The target was the archaeal KEOPS complex Pcc1-like subunit.

Target sequence: MTFKAMFKFFFLSTSDATVIAQSLSPEIQHKIPKSTVIFTIDKKTFTLTIQSEDLSSLRAACNSYLRWIQTALSVKQLV

Starting nanobody, numbered sequentially along the chain: DVQLVESGGGLVQPGGSLRLSCAASGFTSSIKSMSWFRQAPGKEREFIGAISVEDNSTYYADSEKGRFTISRDNSKNTLYLQMNSLRPEDTAVYYCAALTLDPDRKNEVKFYWGQGTLVTVSS

Predicted structure:
């Protein structure tokens, strides 16, 4: 049995979506055992899909990625 | 595929400056953003900042504001990191990364990494 969560984030620009996704790239490589994470971007929409072996792993993965997204959203654009 | 090669690392004294380069090759038209990360010994890889290929918007981690500047040369597919007022705490391997979208997998995000370039800040 596998468990899945999907989160959609709607940004004002494609640039915001891609940069936020890029800031998360190291976290998917080493942080969440028993889980698979897929990121997709369609224009201004960033979709995070998490699939885990059990509910406790899913909850831990969701909490970790949502916390990292919250941190990434504090990244400020400097021109 | 996309290949990234960092250069410009080395030994620099505290207070000094250094400019890193990252040359992209391969299917570079698929790149949507490029970024810099660093990893100090015994620490996790840390995001420094990113630039969007679409409009050259830049984003920086709050901890790096004011000393580091990211820029890109569109004609050469080259990403730069200008580092000023360097401190020993900036000693790390600096990595370039690129984000692409895979149209065959419904725009799945793919990340590509360079091999890293070592920056040592020491007296």
């Amino acid at each position: 049995m596998t468990f899945k969560a999907m989160f959609k984030f709607f940004f004002l620009s494609t640039s915001d979506a891609t940069v936020i996704a890029q800031s998360l790239s190291p976290e998917i490589q080493h942080k969440i055992p028993k889980s698979t994470v897929i990121f997709t971007i369609d224009k201004k929409t960033f979709t995070l899909t998490i699939q885990s072996e059990d509910l406790s792993s899913l909850r831990a993965a969701c909490n970790s990625y949502l916390r990292w997204i919250q941190t990434a959203l504090s990244v400020k654009q400097l021109v | 595929d996309v290949q990234l090669v960092e250069s410009g690392g080395g030994l620099v004294q505290p207070g000094g400056s250094l400019r890193l380069s990252c040359a992209a090759s391969g299917f570079t038209s698929s790149i949507k953003s490029m970024s810099w990360f660093r990893q100090a010994p015994g620490k996790e890889r840390e995001f420094i900042g990113a630039i969007s290929v679409e409009d050259n918007s830049t984003y920086y981690a709050d901890s790096e504001k004011g000393r580091f500047t990211i820029s890109r040369d569109n004609s050469k597919n080259t990403l730069y990191l200008q580092m000023n007022s360097l401190r020993p705490e900036d000693t790390a391997v600096y990595y370039c990364a690129a984000l692409t979208l895979d149209p065959d997998r419904k725009n799945e995000v793919k990340f590509y990494w360079g091999q890293g370039t070592l920056v040592t800040v020491s007296s």

All structures and binding outcomes were computed, and none was measured.

The first variant was p.Ser33Ile+p.Glu54Tyr+p.Phe111Leu. Binder Ser33 and Glu54 had hydrogen-bonded to target Gln22 and Ser15, respectively, while Phe111 lay against target Ala21, Gln22, Ser25, Ile28 and Phe39. The complex was predicted to form far less readily than the parent's. No reliable pose emerged, so lost hydrogen bonds could not be distinguished from altered packing as the cause.

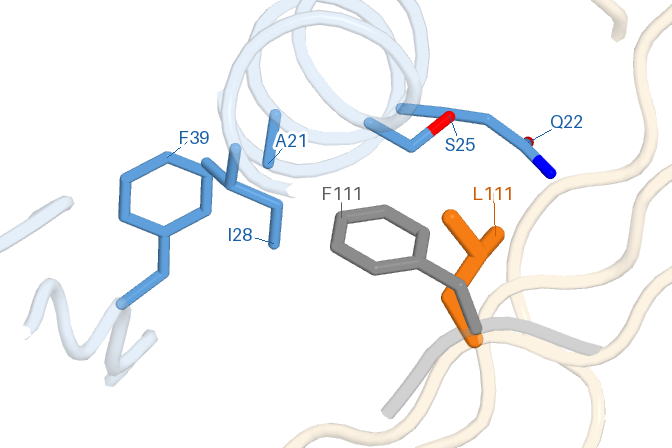
Binder p.Phe111Leu overlaid on the parent's pose, old side chain gray and new orange, with target Ala21, Gln22, Ser25, Ile28 and Phe39 blue. In every panel, a dashed line is a polar contact in that particular model; the text goes by what most predictions agree on, which may be fewer bonds.

In p.Thr58Leu+p.Asn107Gln, the original residues had hydrogen-bonded to the target backbone at Leu78 and Ile41, respectively. The variant was predicted to bind about as strongly as the parent, which was kept. Both new residues bonded backbone to backbone, probably explaining the tolerance.

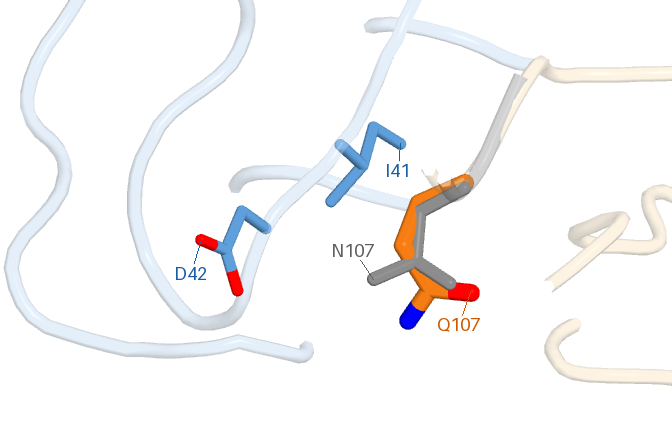
Binder p.Asn107Gln beside target Ile41 and Asp42.

Variant p.Met34Glu+p.Thr58Ile+p.Glu108Gln replaced residues that had, in turn, bonded to target Gln22, bonded to Leu78 and rested on Ile38. Its predicted binding outlook was positive, and it became the parent. Glu34 only grazed target Gln22, Ile58 paired backbones with target Leu78, and Gln108 stayed on target Ile38. Binder Tyr59 also reached target Ser15. Isoleucine may have suited the extended backbone, but no substitution was isolated.

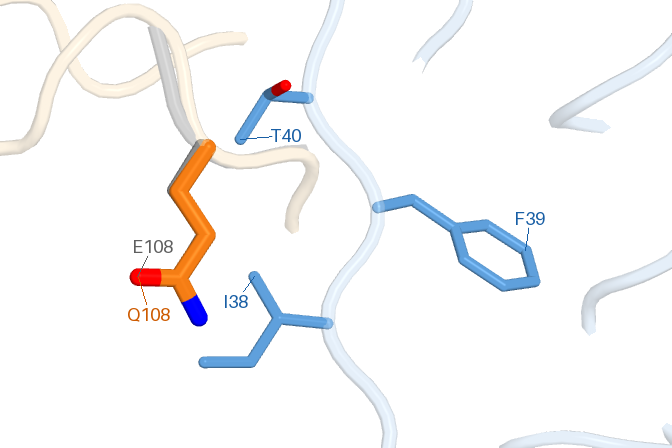
Binder p.Glu108Gln beside target Ile38, Phe39 and Thr40.

Variant p.Val109Ala+p.Phe111Leu altered CDR3, where Val109 had paired backbones with target Phe39 and touched Phe39 through Ile41, and Phe111 had covered the adjacent helix. For predicted binding, the pair was severely detrimental. No dependable pose remained, plausibly because the smaller side chains buried too little nonpolar surface.

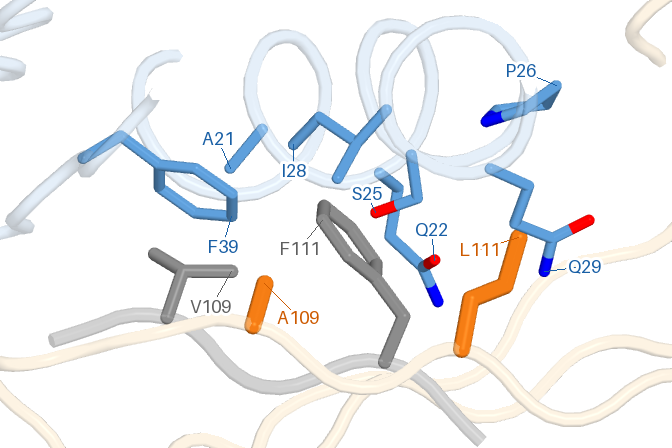
Binder p.Val109Ala+p.Phe111Leu near target Ala21, Ser25, Ile28 and Phe39.

In p.Ser33Asp+p.Tyr59Ser, the serine had bonded to target Gln22, while the tyrosine had bonded to target Asp16 and spanned Ser15, Val19 and Val75 through Gln77. The complex was expected to form far less readily and could not be modelled with confidence. Losing the broad ring, or placing a charge at the interface, could have been responsible.

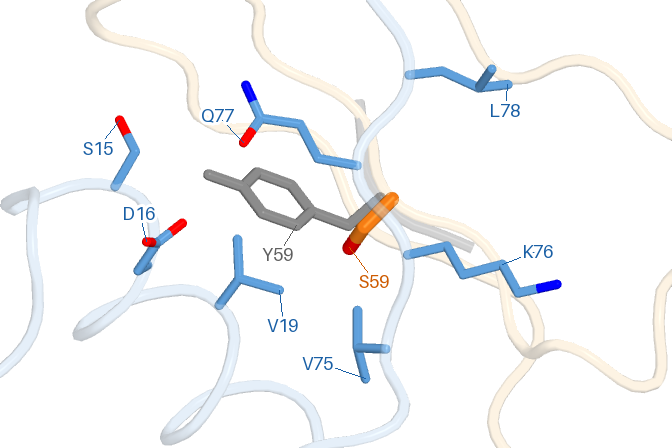
Binder p.Tyr59Ser overlaid on the parent's pose, near target Asp16, Val19, Val75 and Gln77.

Variant p.Leu99Asn+p.Lys106Ser+p.Phe111Val changed a leucine on target Ala21 and Gln22, a lysine skimming target Thr40, and the phenylalanine between the target's helix and Phe39. In the prediction, it seemed to bind far less strongly than the parent. Its placement was uncertain, perhaps because polar asparagine could not replace leucine's packing.

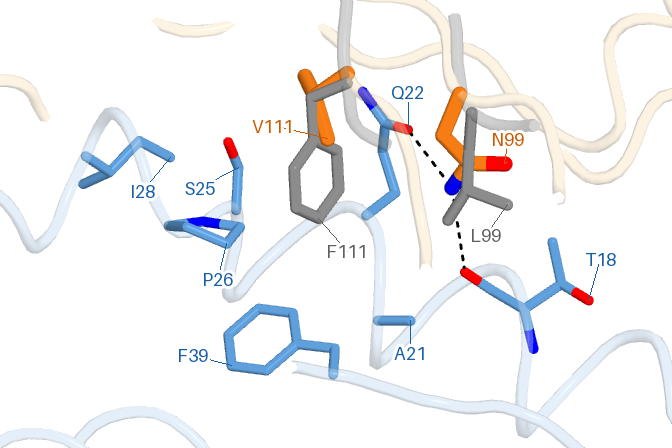
Binder p.Leu99Asn+p.Phe111Val near target Ala21, Gln22, Ser25 and Ile28.

Variant p.Ser52Val+p.Phe111Val combined the same phenylalanine substitution with replacement of a serine hydrogen-bonded to target Ser15. The computed outlook was positive, and both were carried forward. Val52 rested against target Ser15 and Val111 against target Ser25 and Ile28. Binder Phe37 gained target Ser25, while binder Ala50 lost target Val19. Valine was thus acceptable at 111, suggesting that the preceding loss involved position 99 or 106.

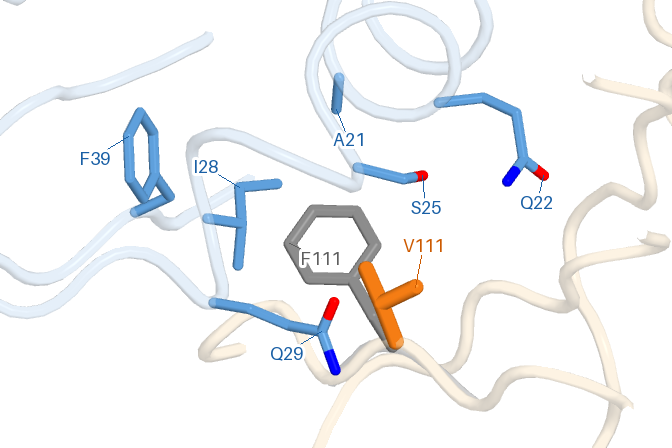
Binder p.Phe111Val near target Ser25, Ile28, Gln29 and Phe39.

In p.Ser35Tyr+p.Val52Leu+p.Ala97Asn, Ser35 had bonded to target Gln22, Val52 had touched target Ser15, and Ala97 had brushed target Gln22 and Ser25. The combination was strongly detrimental to predicted binding, leaving no credible pose. All three side chains grew, so crowding, particularly around target Gln22, was a likely cause.

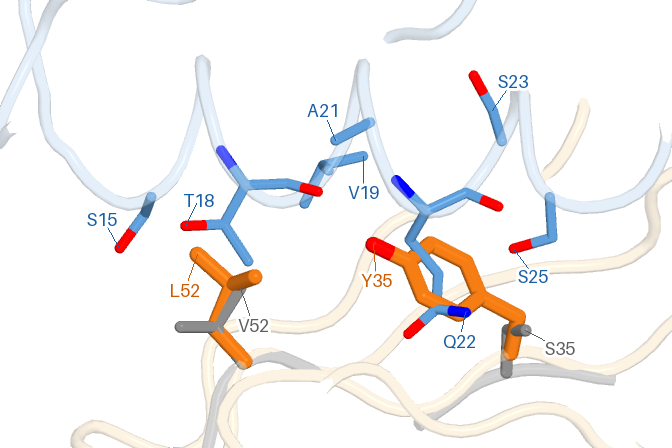
Binder p.Ser35Tyr+p.Val52Leu overlaid on the parent's pose, near target Ser15, Val19 and Gln22.

Before p.Val53Trp+p.Ser57Lys+p.Lys106Gly, Val53 had no consistent target partner, and Ser57 and Lys106 only grazed target Ser15 and Thr40, respectively. With these substitutions the complex was predicted to form more readily, and the variant became the parent. Lys57 lay against target Gln77, whereas Trp53 and Gly106 gained no contacts. The lysine's reach may have helped, although effects on loop shape were also possible.

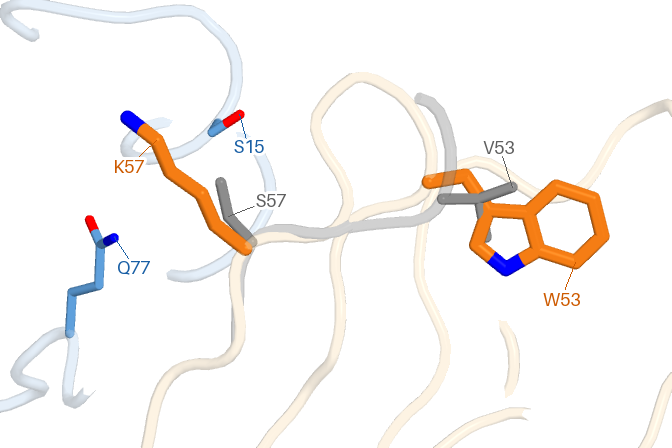
Binder p.Val53Trp+p.Ser57Lys with target Ser15 and Gln77.

Variant p.Lys57Arg+p.Ile58Thr+p.Val111Phe replaced that lysine, the isoleucine paired with target Leu78, and a valine that touched target Ser25 and Ile28 and bonded through its backbone to target Gln29. It seemed, as modelled, to bind less strongly than the parent. Arg57 scarcely reached target Gln77, while Thr58 kept the backbone bond. Phe111 spread onto target Ala21, Gln22 and Phe39, but both it and binder Trp113 lacked the bonds to target Gln29, suggesting that the ring displaced this edge of the interface.

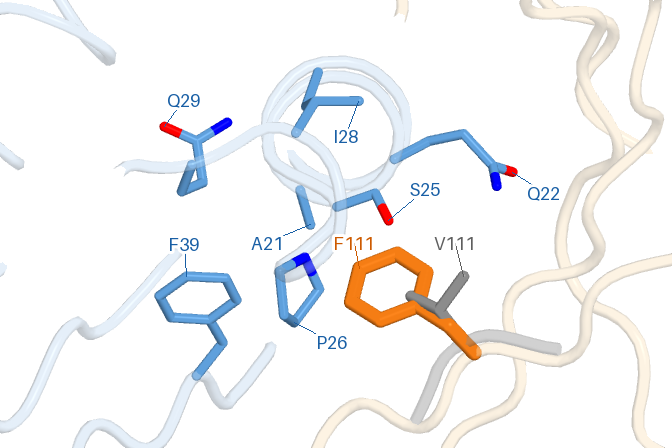
Binder p.Val111Phe near target Ala21, Ser25, Gln29 and Phe39.

In p.Ser33Asp+p.Leu101Phe+p.Val109Lys, Ser33 had bonded to target Gln22, Leu101 had touched target Ile41, and Val109 had nestled among target Ile28 and Phe39 through Ile41. The predicted outlook was strongly negative. No trustworthy pose was found, possibly because charge suited neither the nonpolar patch nor the site around target Gln22.

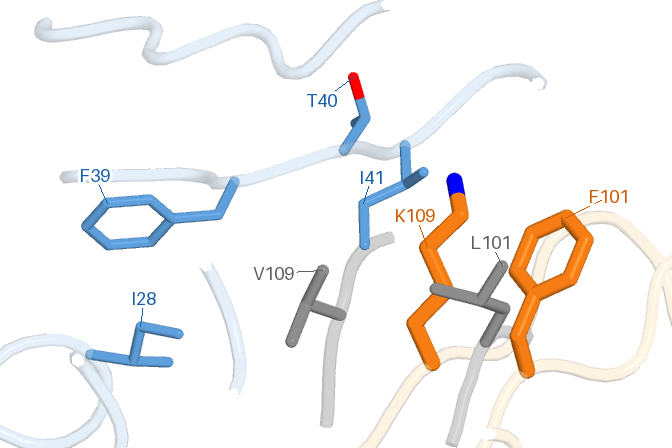
Binder p.Leu101Phe+p.Val109Lys overlaid on the parent's pose, near target Ile28, Phe39 and Ile41.

Variant p.Val52Glu+p.Lys57Ser+p.Val111Ala changed the binder's contacts with target Ser15, Gln77 and the Ser25 to Gln29 stretch, respectively. As far as computed binding went, it was highly detrimental. The binder could not be placed reliably, and shortening residues 57 and 111 may have removed useful packing.

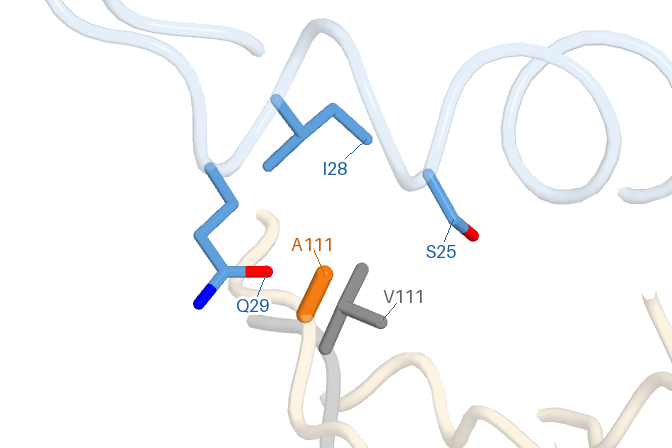
Binder p.Val111Ala beside target Ser25, Ile28 and Gln29.

In p.Leu99Val+p.Val109Thr, the leucine had covered target Ala21 and Gln22, and the valine the patch around target Phe39. The complex was predicted to form far less readily, with no well-defined pose. Valine may have fallen short at 99, while threonine, though shaped like valine, would have brought a hydroxyl into nonpolar surroundings.

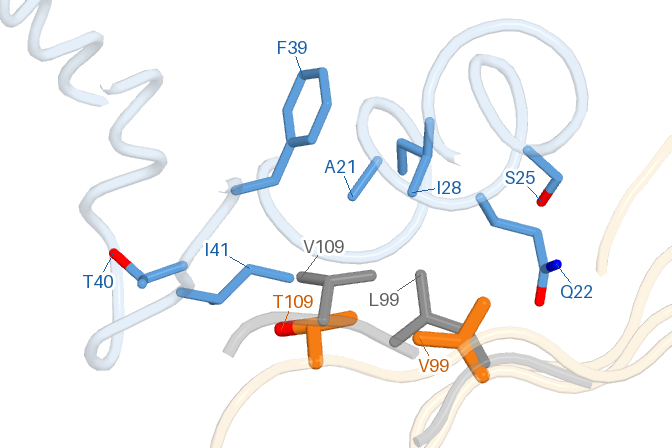
Binder p.Leu99Val+p.Val109Thr overlaid on the parent's pose, near target Ala21, Gln22, Phe39 and Ile41.

Variant p.Ala98Leu+p.Val109Gln replaced an alanine skimming target Gln22 and the same valine on target Phe39. It was predicted to bind far less strongly than the parent. Leu98 remained marginal, and Gln109 kept the backbone bond and most packing, though not with target Thr40. Binder Glu34 lost its backbone bond to target Gln22, and binder Val111 left target Ile28. These modest shifts hardly explained so large a drop; burying an amide may have contributed.

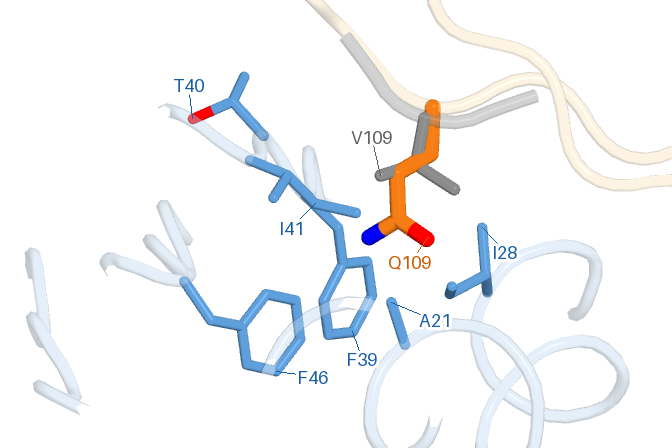
Binder p.Val109Gln near target Ile28, Phe39, Thr40 and Ile41.

Variant p.Lys57Arg+p.Gln108Glu+p.Val111Phe replaced the lysine on target Gln77, the glutamine on target Ile38, and the valine beside target Ser25, Ile28 and Gln29. Its predicted binding outlook was negative. Arg57 gained a hydrogen bond to target Ser13 and a salt bridge with target Asp16, and Glu108 stayed on target Ile38. Phe111 touched target Ala21, Ser25 and Ile28 but again lacked the backbone bond to Gln29. The new polar contacts apparently did not compensate for what was lost.

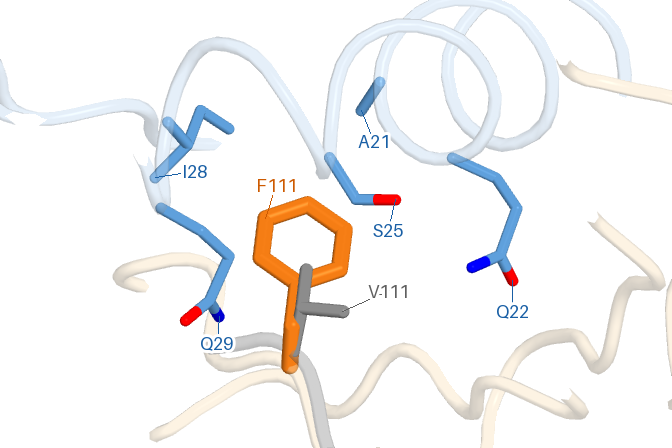
Binder p.Val111Phe near target Ala21, Ser25, Ile28 and Gln29.

In p.Glu34Asn+p.Val109Met+p.Val111Leu, the glutamate's backbone had bonded to target Gln22, and the two valines had shared target Ile28. For computed binding, the combination was strongly detrimental. Met109 kept its backbone bond and reached target Ala21 but left Thr40 and Ile41, while Asn34 and Leu111 made only glancing contact. Nonpolar character alone was apparently insufficient, and valine's compact, branched shape probably mattered.

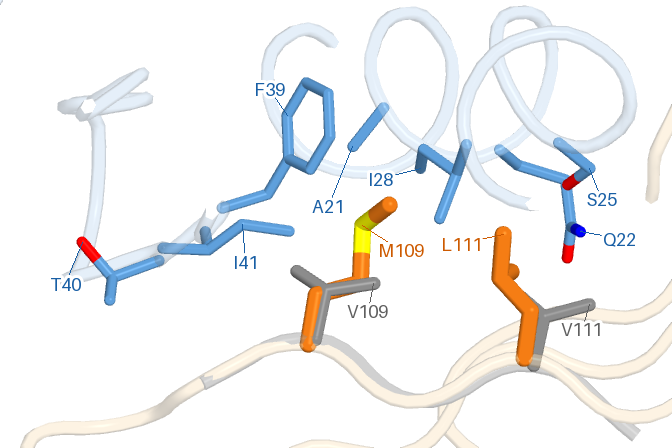
Binder p.Val109Met+p.Val111Leu near target Ala21, Ser25, Ile28 and Phe39.

The best design overall carried p.Met34Glu+p.Ser52Val+p.Val53Trp+p.Ser57Lys+p.Thr58Ile+p.Lys106Gly+p.Glu108Gln+p.Phe111Val. It was predicted to bind far better than the starting nanobody, with a confidently modelled interface.

Final sequence: DVQLVESGGGLVQPGGSLRLSCAASGFTSSIKSESWFRQAPGKEREFIGAIVWEDNKIYYADSEKGRFTISRDNSKNTLYLQMNSLRPEDTAVYYCAALTLDPDRGNQVKVYWGQGTLVTVSS

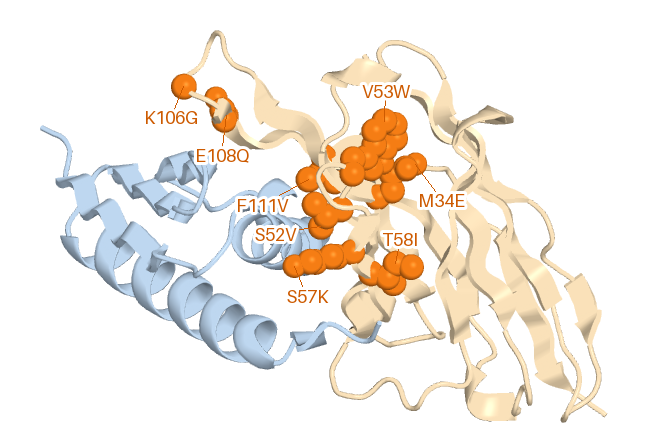
The final complex, target pale blue and binder pale orange, with side chains that differ from the start as orange spheres.

The predictions favored a binder that cradled the target's helix and paired backbones on either side of it, through binder residues 58 and 60 with target Leu78 and Lys76, and 107 and 109 with target Ile41 and Phe39. They favored keeping small hydrogen-bonding serines at binder positions 33 and 35 beside target Gln22, a broad tyrosine at 59 and a leucine at 99, with compact valines at 52, 109 and 111 and a lysine at 57. Binder Phe37, Phe47 and Trp113 added aromatic packing but were never varied, while positions 58 and 107 tolerated substitution. Every variant that replaced Val109 was predicted to bind far less well. Charge at 33, bulk at 35, and a shorter or polar residue at 99 also appeared best avoided, although each was tested only alongside other substitutions.